# Tuning a minibinder against a cyanobacterial SCP domain

The starting design was an 80-residue minibinder set against an SCP domain-containing protein from Cyanophyceae.

Target sequence: MKSHKLGLTLLLITSVIGGCHWLETSVPEPSQGGNVLTARANENLRALEVAAHEQVNAYRQRQGLSPLELDERVSAIARRHSQDMASGEVPFSHDGVEDRYEAIGELISYRQVAENVAYNFGHSDPVQQAVEGWIESPGHERNMTGDYVISGMGIAVNAEGEYYFTQLFVRPR

Starting binder sequence: MTEEERRAARRIARAQRWARSAPESARRRRRRARQRRPRRYRPAYDDDDAGATLRVTFDGGKLPIHLTLDPAPAWEVDDD

This is the structural model for those sequences.
Amino acid sequence: MKSHKLGLTLLLITSVIGGCHWLETSVPEPSQGGNVLTARANENLRALEVAAHEQVNAYRQRQGLSPLELDERVSAIARRHSQDMASGEVPFSHDGVEDRYEAIGELISYRQVAENVAYNFGHSDPVQQAVEGWIESPGHERNMTGDYVISGMGIAVNAEGEYYFTQLFVRPR
Amino acid sequence: MTEEERRAARRIARAQRWARSAPESARRRRRRARQRRPRRYRPAYDDDDAGATLRVTFDGGKLPIHLTLDPAPAWEVDDD
Repeated sequence: MKSHKLGLTLLLITSVIGGCHWLETSVPEPSQGGNVLTARANENLRALEVAAHEQVNAYRQRQGLSPLELDERVSAIARRHSQDMASGEVPFSHDGVEDRYEAIGELISYRQVAENVAYNFGHSDPVQQAVEGWIESPGHERNMTGDYVISGMGIAVNAEGEYYFTQLFVRPR
Repeated sequence: MTEEERRAARRIARAQRWARSAPESARRRRRRARQRRPRRYRPAYDDDDAGATLRVTFDGGKLPIHLTLDPAPAWEVDDD
């Protein structure tokens, strides 16, 4: 009886090298690693962004307010900040918020903009934790229930499993 | 102390530093905003007292962390 537990590694290595590990012309290729896994991770983060946005809107609905419209361009701005925090390029902070507000202004003529950020680690539902934390904080809750129309939500996670959240709120002219 | 416990301690210490830095970071942002933005953009509220909320929960040797920073001032645009 032969063990093929080395098989995943052996499959990836022997399909390249050959020998007693001859390769068929159709031997399964090693995964594109970063491309496939990165694409699934990005899809998961996009789903979390939508879930966070929906939880904010569920709260607004309970408060008798109209839902915010999720704008992907505004989400891209928010996401970049979350990514910069997750990579350590900037600390967990509002640093660069002036640039983000100006970037929004290039997309949307606005009357008002605002920003909420959150960080968490070790929670089974990091989105729920972030949104509930904002609800329980008067300043953040003020933004969540503000007279806004458009929002963007950006989420990033680093290799340590640390989640970073940025939400941008926009009241157009 | 285990490696996991050392990582948890470092995480908490960093979160505490972020929380302690929040007021000065808010003052720096306000100074930069005055220097950069046109006069038609103004903060909607004063953030001199900006702070942070750090929660650490004990969970059987795991220490879940949640941190928020008081929001940056909203910007309002004057009518033209």

The binder's second strand lay along a target strand, with Ile65 and Leu67 forming backbone hydrogen bonds to target Phe121 and Tyr119. Binder Trp18, Leu67 and Leu69 gathered around target Phe92. The following loop passed target His94 and His140, then paired with the target's backbone again through binder Trp75 and Val77. Arginines on the binder's long helix reached acidic target residues.

All structures here were modeled, so every effect on binding is a prediction rather than a measurement. Each mutant was compared with the parent, meaning the best design up to that point.

## The helix and the loop over target His94

S25R replaced a serine on the binder's helix that had no lasting contact with the target. The mutant ranked about level with the parent and was not kept. Arg25 rested against target Pro91 and formed a salt bridge with Asp95, while binder Arg11 gained one with target Glu160. Exposed charge pairs often barely repay the cost of shedding water, which may have been the case here.

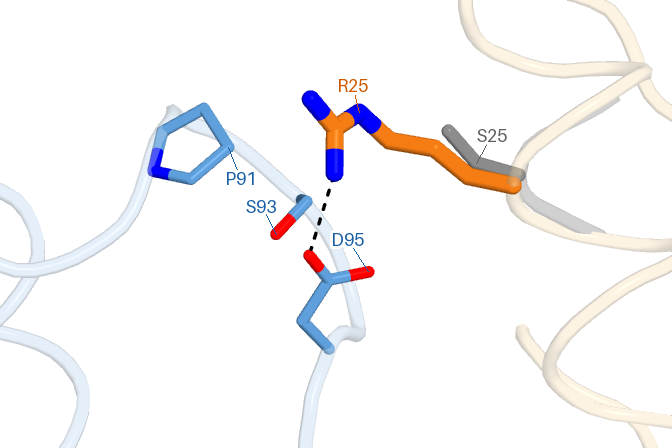
S25R near target Pro91, Ser93 and Asp95, with the old side chain gray, the new one orange and target residues blue. Dashes in these pictures mark polar contacts in a single prediction; some don't hold up in repeat predictions, and the text doesn't count them.

A72M lengthened a loop residue that touched target His94 and Val97 and hydrogen-bonded to His94 through its backbone. This mutant was predicted to bind more weakly. Met72 kept those contacts and added a backbone bond to target Glu115, but binder Pro73 and Ala74 lost their hold on target Tyr101 and Ala114. The long side chain may have fitted only at its neighbors' expense.

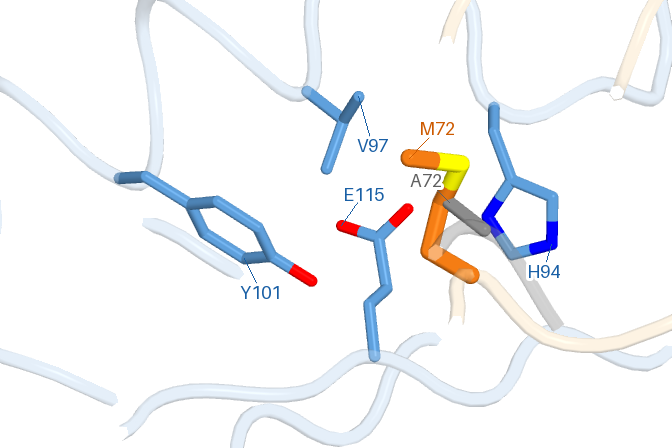
A72M with target His94, Val97, Tyr101 and Glu115.

## The binder's strands

Arg55, on the binder's first strand, formed a salt bridge with target Glu136, and R55Y exchanged it for a neutral aromatic residue. The mutant scored below the parent. Tyr55 found no stable partner, suggesting that the lost charge pair had been useful.

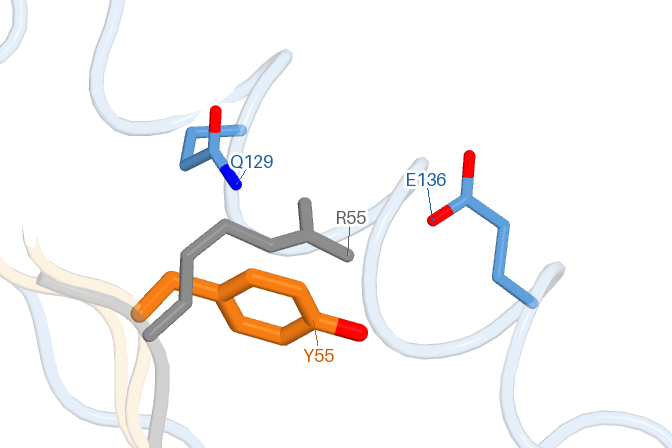
R55Y beside target Gln129 and Glu136.

L67W/L69H changed both leucines of the second strand. Leu67 had lain against target Phe92 and Tyr119, and Leu69 against target Phe92, Ser93 and Val117. The double mutant ranked far worse. It could not be placed reliably on the target, leaving no new contacts to interpret. A bulky indole and a polar imidazole plausibly disrupted a snug hydrophobic patch, though their effects could not be separated.

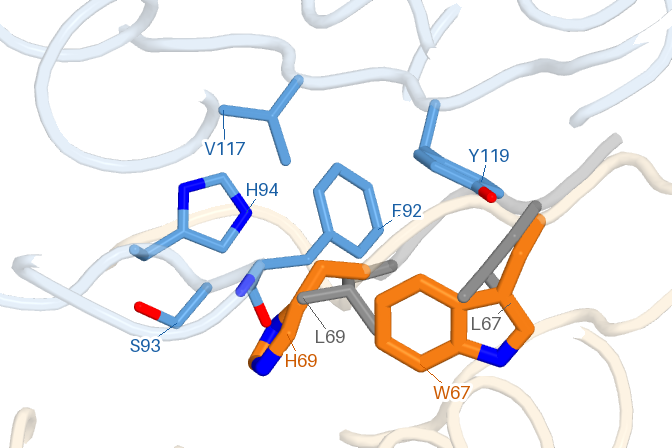
L67W/L69H laid onto the parent's pose, with target Phe92, Ser93, His94, Val117 and Tyr119.

## Around the target's acidic helix

R37Y altered a residue just past the binder's helix, where the arginine had made no consistent target contact. The mutant was predicted to bind more tightly and became the parent. Tyr37 lay against target Glu98 and Glu102 and hydrogen-bonded to Asp99. A tyrosine can cover the nonpolar stems of glutamates while offering its hydroxyl to a carboxylate. That probably outweighed the losses, which included the salt bridge from binder Arg36 to target Glu102.

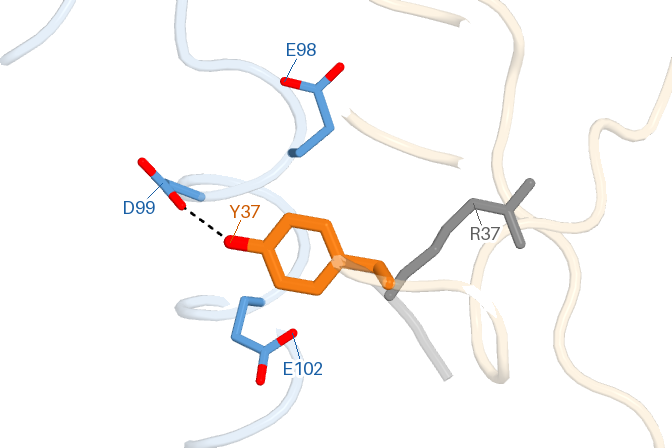
R37Y with target Glu98, Asp99 and Glu102.

A33D/R55N changed binder Ala33, which only grazed target Glu98, together with Arg55, the partner of target Glu136. The pair was predicted to be harmful. Asp33 brought a negative charge up against Glu98, and Asn55 touched target Leu11 in place of the salt bridge. Either change could have been responsible, although the result agreed with R55Y in favoring the arginine.

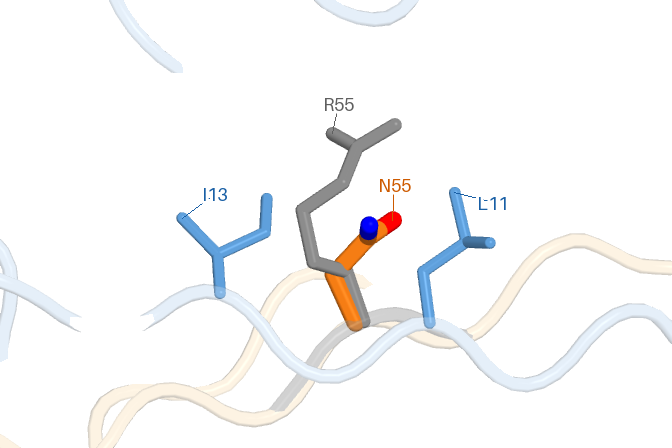
The R55N mutation of A33D/R55N, with target Leu11 and Ile13.

R32F put an aromatic ring at a binder helix position that lacked a regular target partner. Predicted binding was essentially unchanged, and the parent stayed. Phe32 leaned on target Glu98 and the binder shifted its seat, so the new contact may have been offset by small adjustments elsewhere.

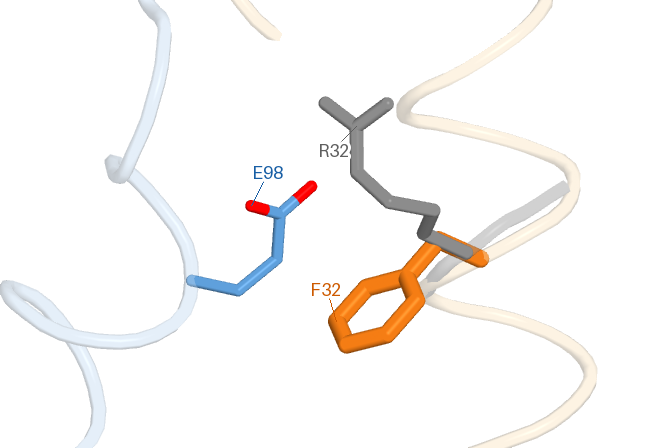
R32F next to target Glu98.

## The second strand and the trailing loop

P73A removed a binder proline that made only glancing contact with target Tyr101. The mutation was predicted to be harmless but offered no advantage and was not carried forward. Ala73 formed a backbone hydrogen bond to Tyr101, while binder Tyr37 lost its packing against target Glu98. The gains and losses may have canceled.

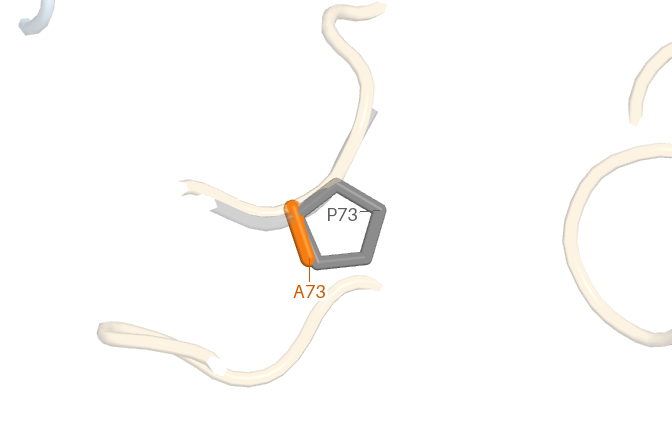
P73A, with no target residue close enough to be drawn.

L69F enlarged the binder leucine seated against target Phe92, Ser93 and Val117. It ranked worse than the parent. Phe69 retained Phe92, Ser93 and a backbone bond to target His140, but no longer touched Val117. Together with the earlier mutant containing His69, this suggested that the site suited a branched aliphatic side chain better than a flat ring.

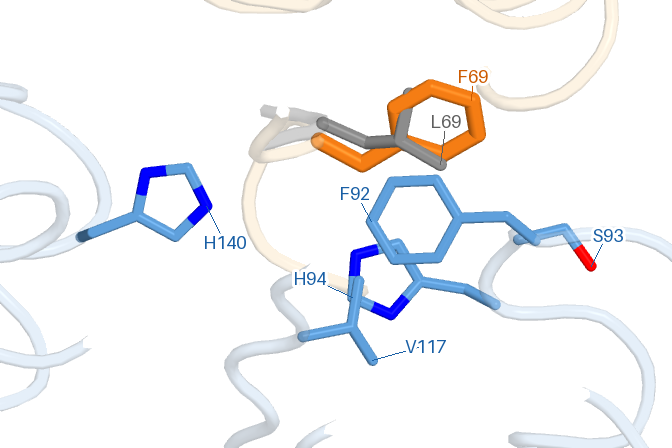
L69F among target Phe92, Ser93, His94, Val117 and His140.

Near the binder's C-terminus, D78L replaced an aspartate whose backbone hydrogen-bonded to target Arg173. The prediction was for weaker binding. Leu78 made no persistent contact, and neighboring Asp79 lost its salt bridge to target Arg111. An acidic tail probably helped hold this end of the binder near the target's arginines.

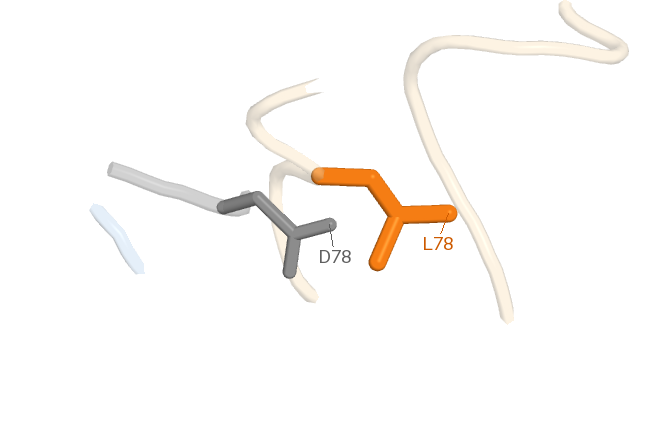
D78L, with no target residue within drawing distance.

P64T changed the proline near the start of the binder's second strand, which rested on target Gly122 and His123. This mutant scored above the parent and replaced it, adding P64T to R37Y. Thr64 touched the same residues, but binder Leu63 now reached target Phe121, and binder Arg36 regained its salt bridge with target Glu102. Threonine suits a β-strand better than proline does, so the benefit may have come from a more comfortable backbone.

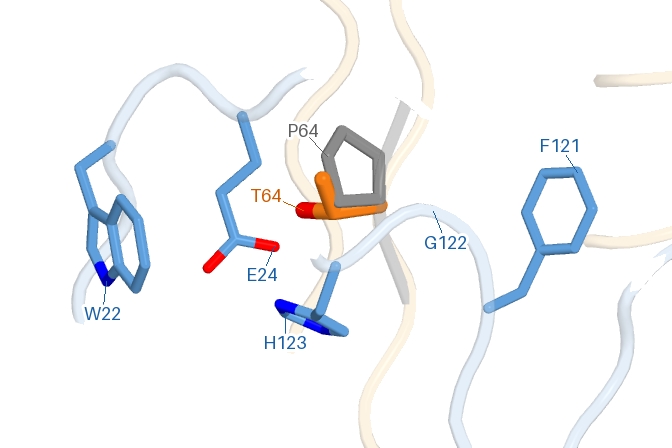
P64T with target Trp22, Glu24, Phe121, Gly122 and His123.

## Beside target Gln112 and Val113

W75L shrank a binder tryptophan that covered target Glu98, Tyr101 and Val113 and paired with the backbone of Val113. The mutant ranked about the same, so the tryptophan stayed. Leu75 preserved the backbone bond and packed against target Tyr101, Tyr110 and Val113. A medium-sized hydrophobic side chain was apparently enough here.

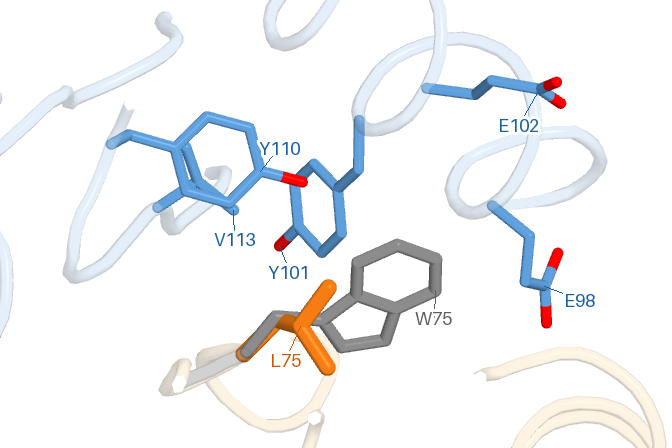
W75L with target Glu98, Tyr101, Glu102, Tyr110 and Val113.

A44T added a hydroxyl and a methyl group to a binder loop residue that just brushed target Gln112. It scored level with the parent and was set aside. Thr44 remained at the fringe, which may explain the indifference, even though the binder moved and its Arg32 gained a salt bridge with target Asp99.

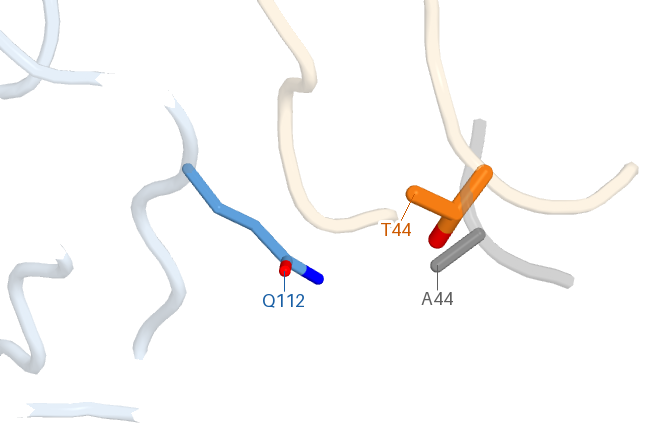
A44T near target Gln112.

## The middle of the paired strand and the turn beyond it

H66F/A72P combined a strand mutation with a loop mutation. Binder His66 had touched and hydrogen-bonded to target Gln129, while Ala72 sat against target His94 and Val97. The double mutant ranked better and became the parent. In a shifted pose, Phe66 lay across target Gln129 and Gly133, and Pro72 kept alanine's packing without its backbone bond to His94. A helical glycine leaves room for a ring, and a compact proline may steady a loop that methionine seemed to disturb. Neither mutation was tested alone, so the credit belonged to the pair.

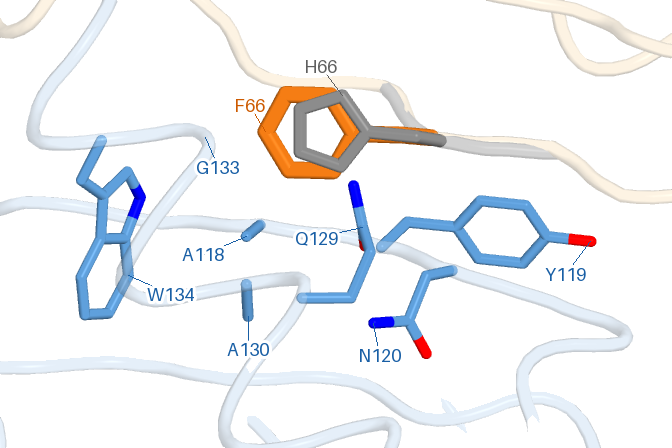
The H66F mutation of H66F/A72P, with target Ala118, Tyr119, Asn120, Gln129, Ala130, Gly133 and Trp134.

F66S then swapped the ring lying on target Gln129 and Gly133 for a small polar side chain. The mutant was predicted to bind about as tightly as the parent, which was retained. Ser66 hydrogen-bonded to target His123 and Gln129 as the binder resettled, while binder Thr68 lost its hydrogen bonds to target Val117 and His140. The ring therefore seemed dispensable, perhaps because polar contacts could stand in for its packing.

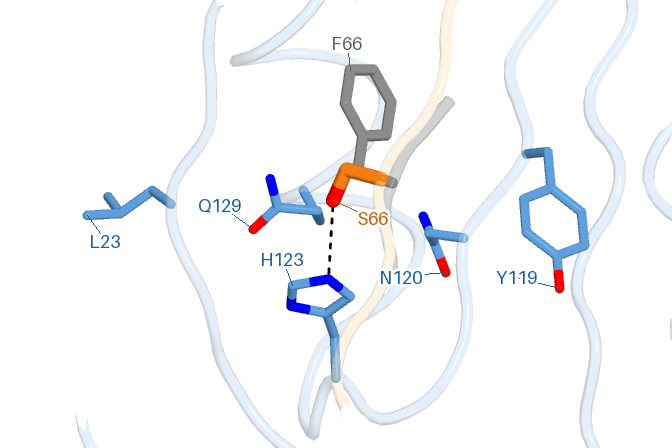
F66S with target Leu23, Tyr119, Asn120, His123 and Gln129.

L67F replaced the binder leucine that touched target Phe92 and Tyr119 and paired with the backbone of Tyr119. The ranking hardly moved, and the leucine was kept. Phe67 made the same contacts from a shifted pose. This position appeared to accept a phenyl ring more readily than position 69, although tryptophan alone remained untested.

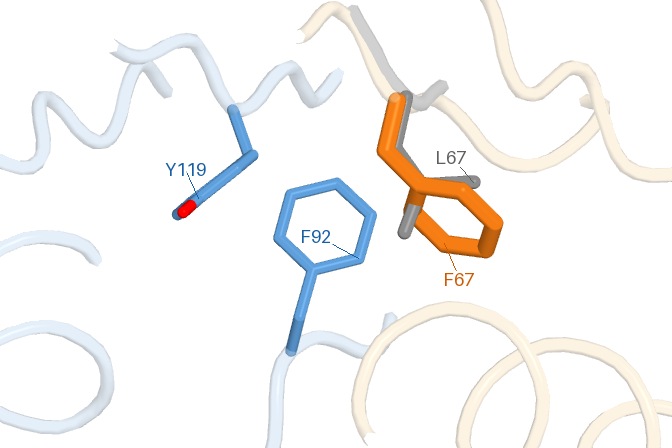
L67F beside target Phe92 and Tyr119.

## The interface as a whole

The best design carried R37Y/P64T/H66F/A72P. It ranked far better than the starting design, and its interface was modeled with confidence.

Final binder sequence: MTEEERRAARRIARAQRWARSAPESARRRRRRARQRYPRRYRPAYDDDDAGATLRVTFDGGKLTIFLTLDPPPAWEVDDD

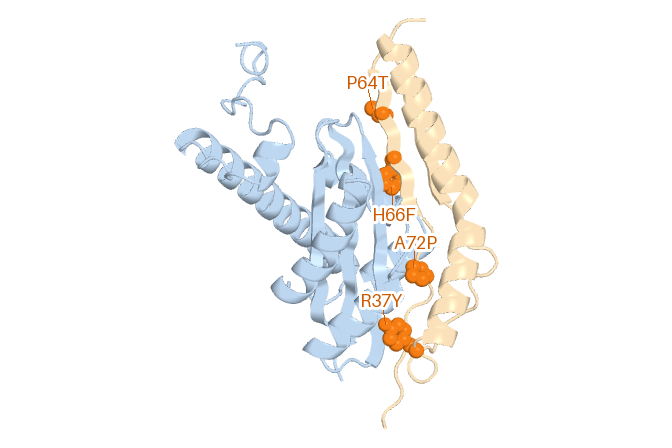
The final complex, with the target pale blue, the binder pale orange and the side chains that differ from the start as orange spheres.

The predictions favored a binder that paired its backbone with the target in two stretches: positions 65 and 67 against target Phe121 and Tyr119, and positions 75 and 77 against target Val113 and Arg111. At the hydrophobic center around target Phe92, where binder Trp18 also sat, they preferred leucine at binder position 69 and accepted leucine or phenylalanine at 67. Threonine was favored over proline at 64, and either tryptophan or leucine served at 75. Phenylalanine at 66 and proline at 72 were favored together, with serine an equal alternative at 66.

Around that center, the predictions favored binder Tyr37 against the target's acidic helix, binder Arg55 opposite target Glu136, and an acidic tail near target Arg111 and Arg173. They argued against a ring at binder position 69, methionine at 72, leucine at 78 and, less certainly, a negative charge facing target Glu98. New contacts at the rim, such as those from binder positions 25 and 32, were not enough by themselves to improve predicted binding.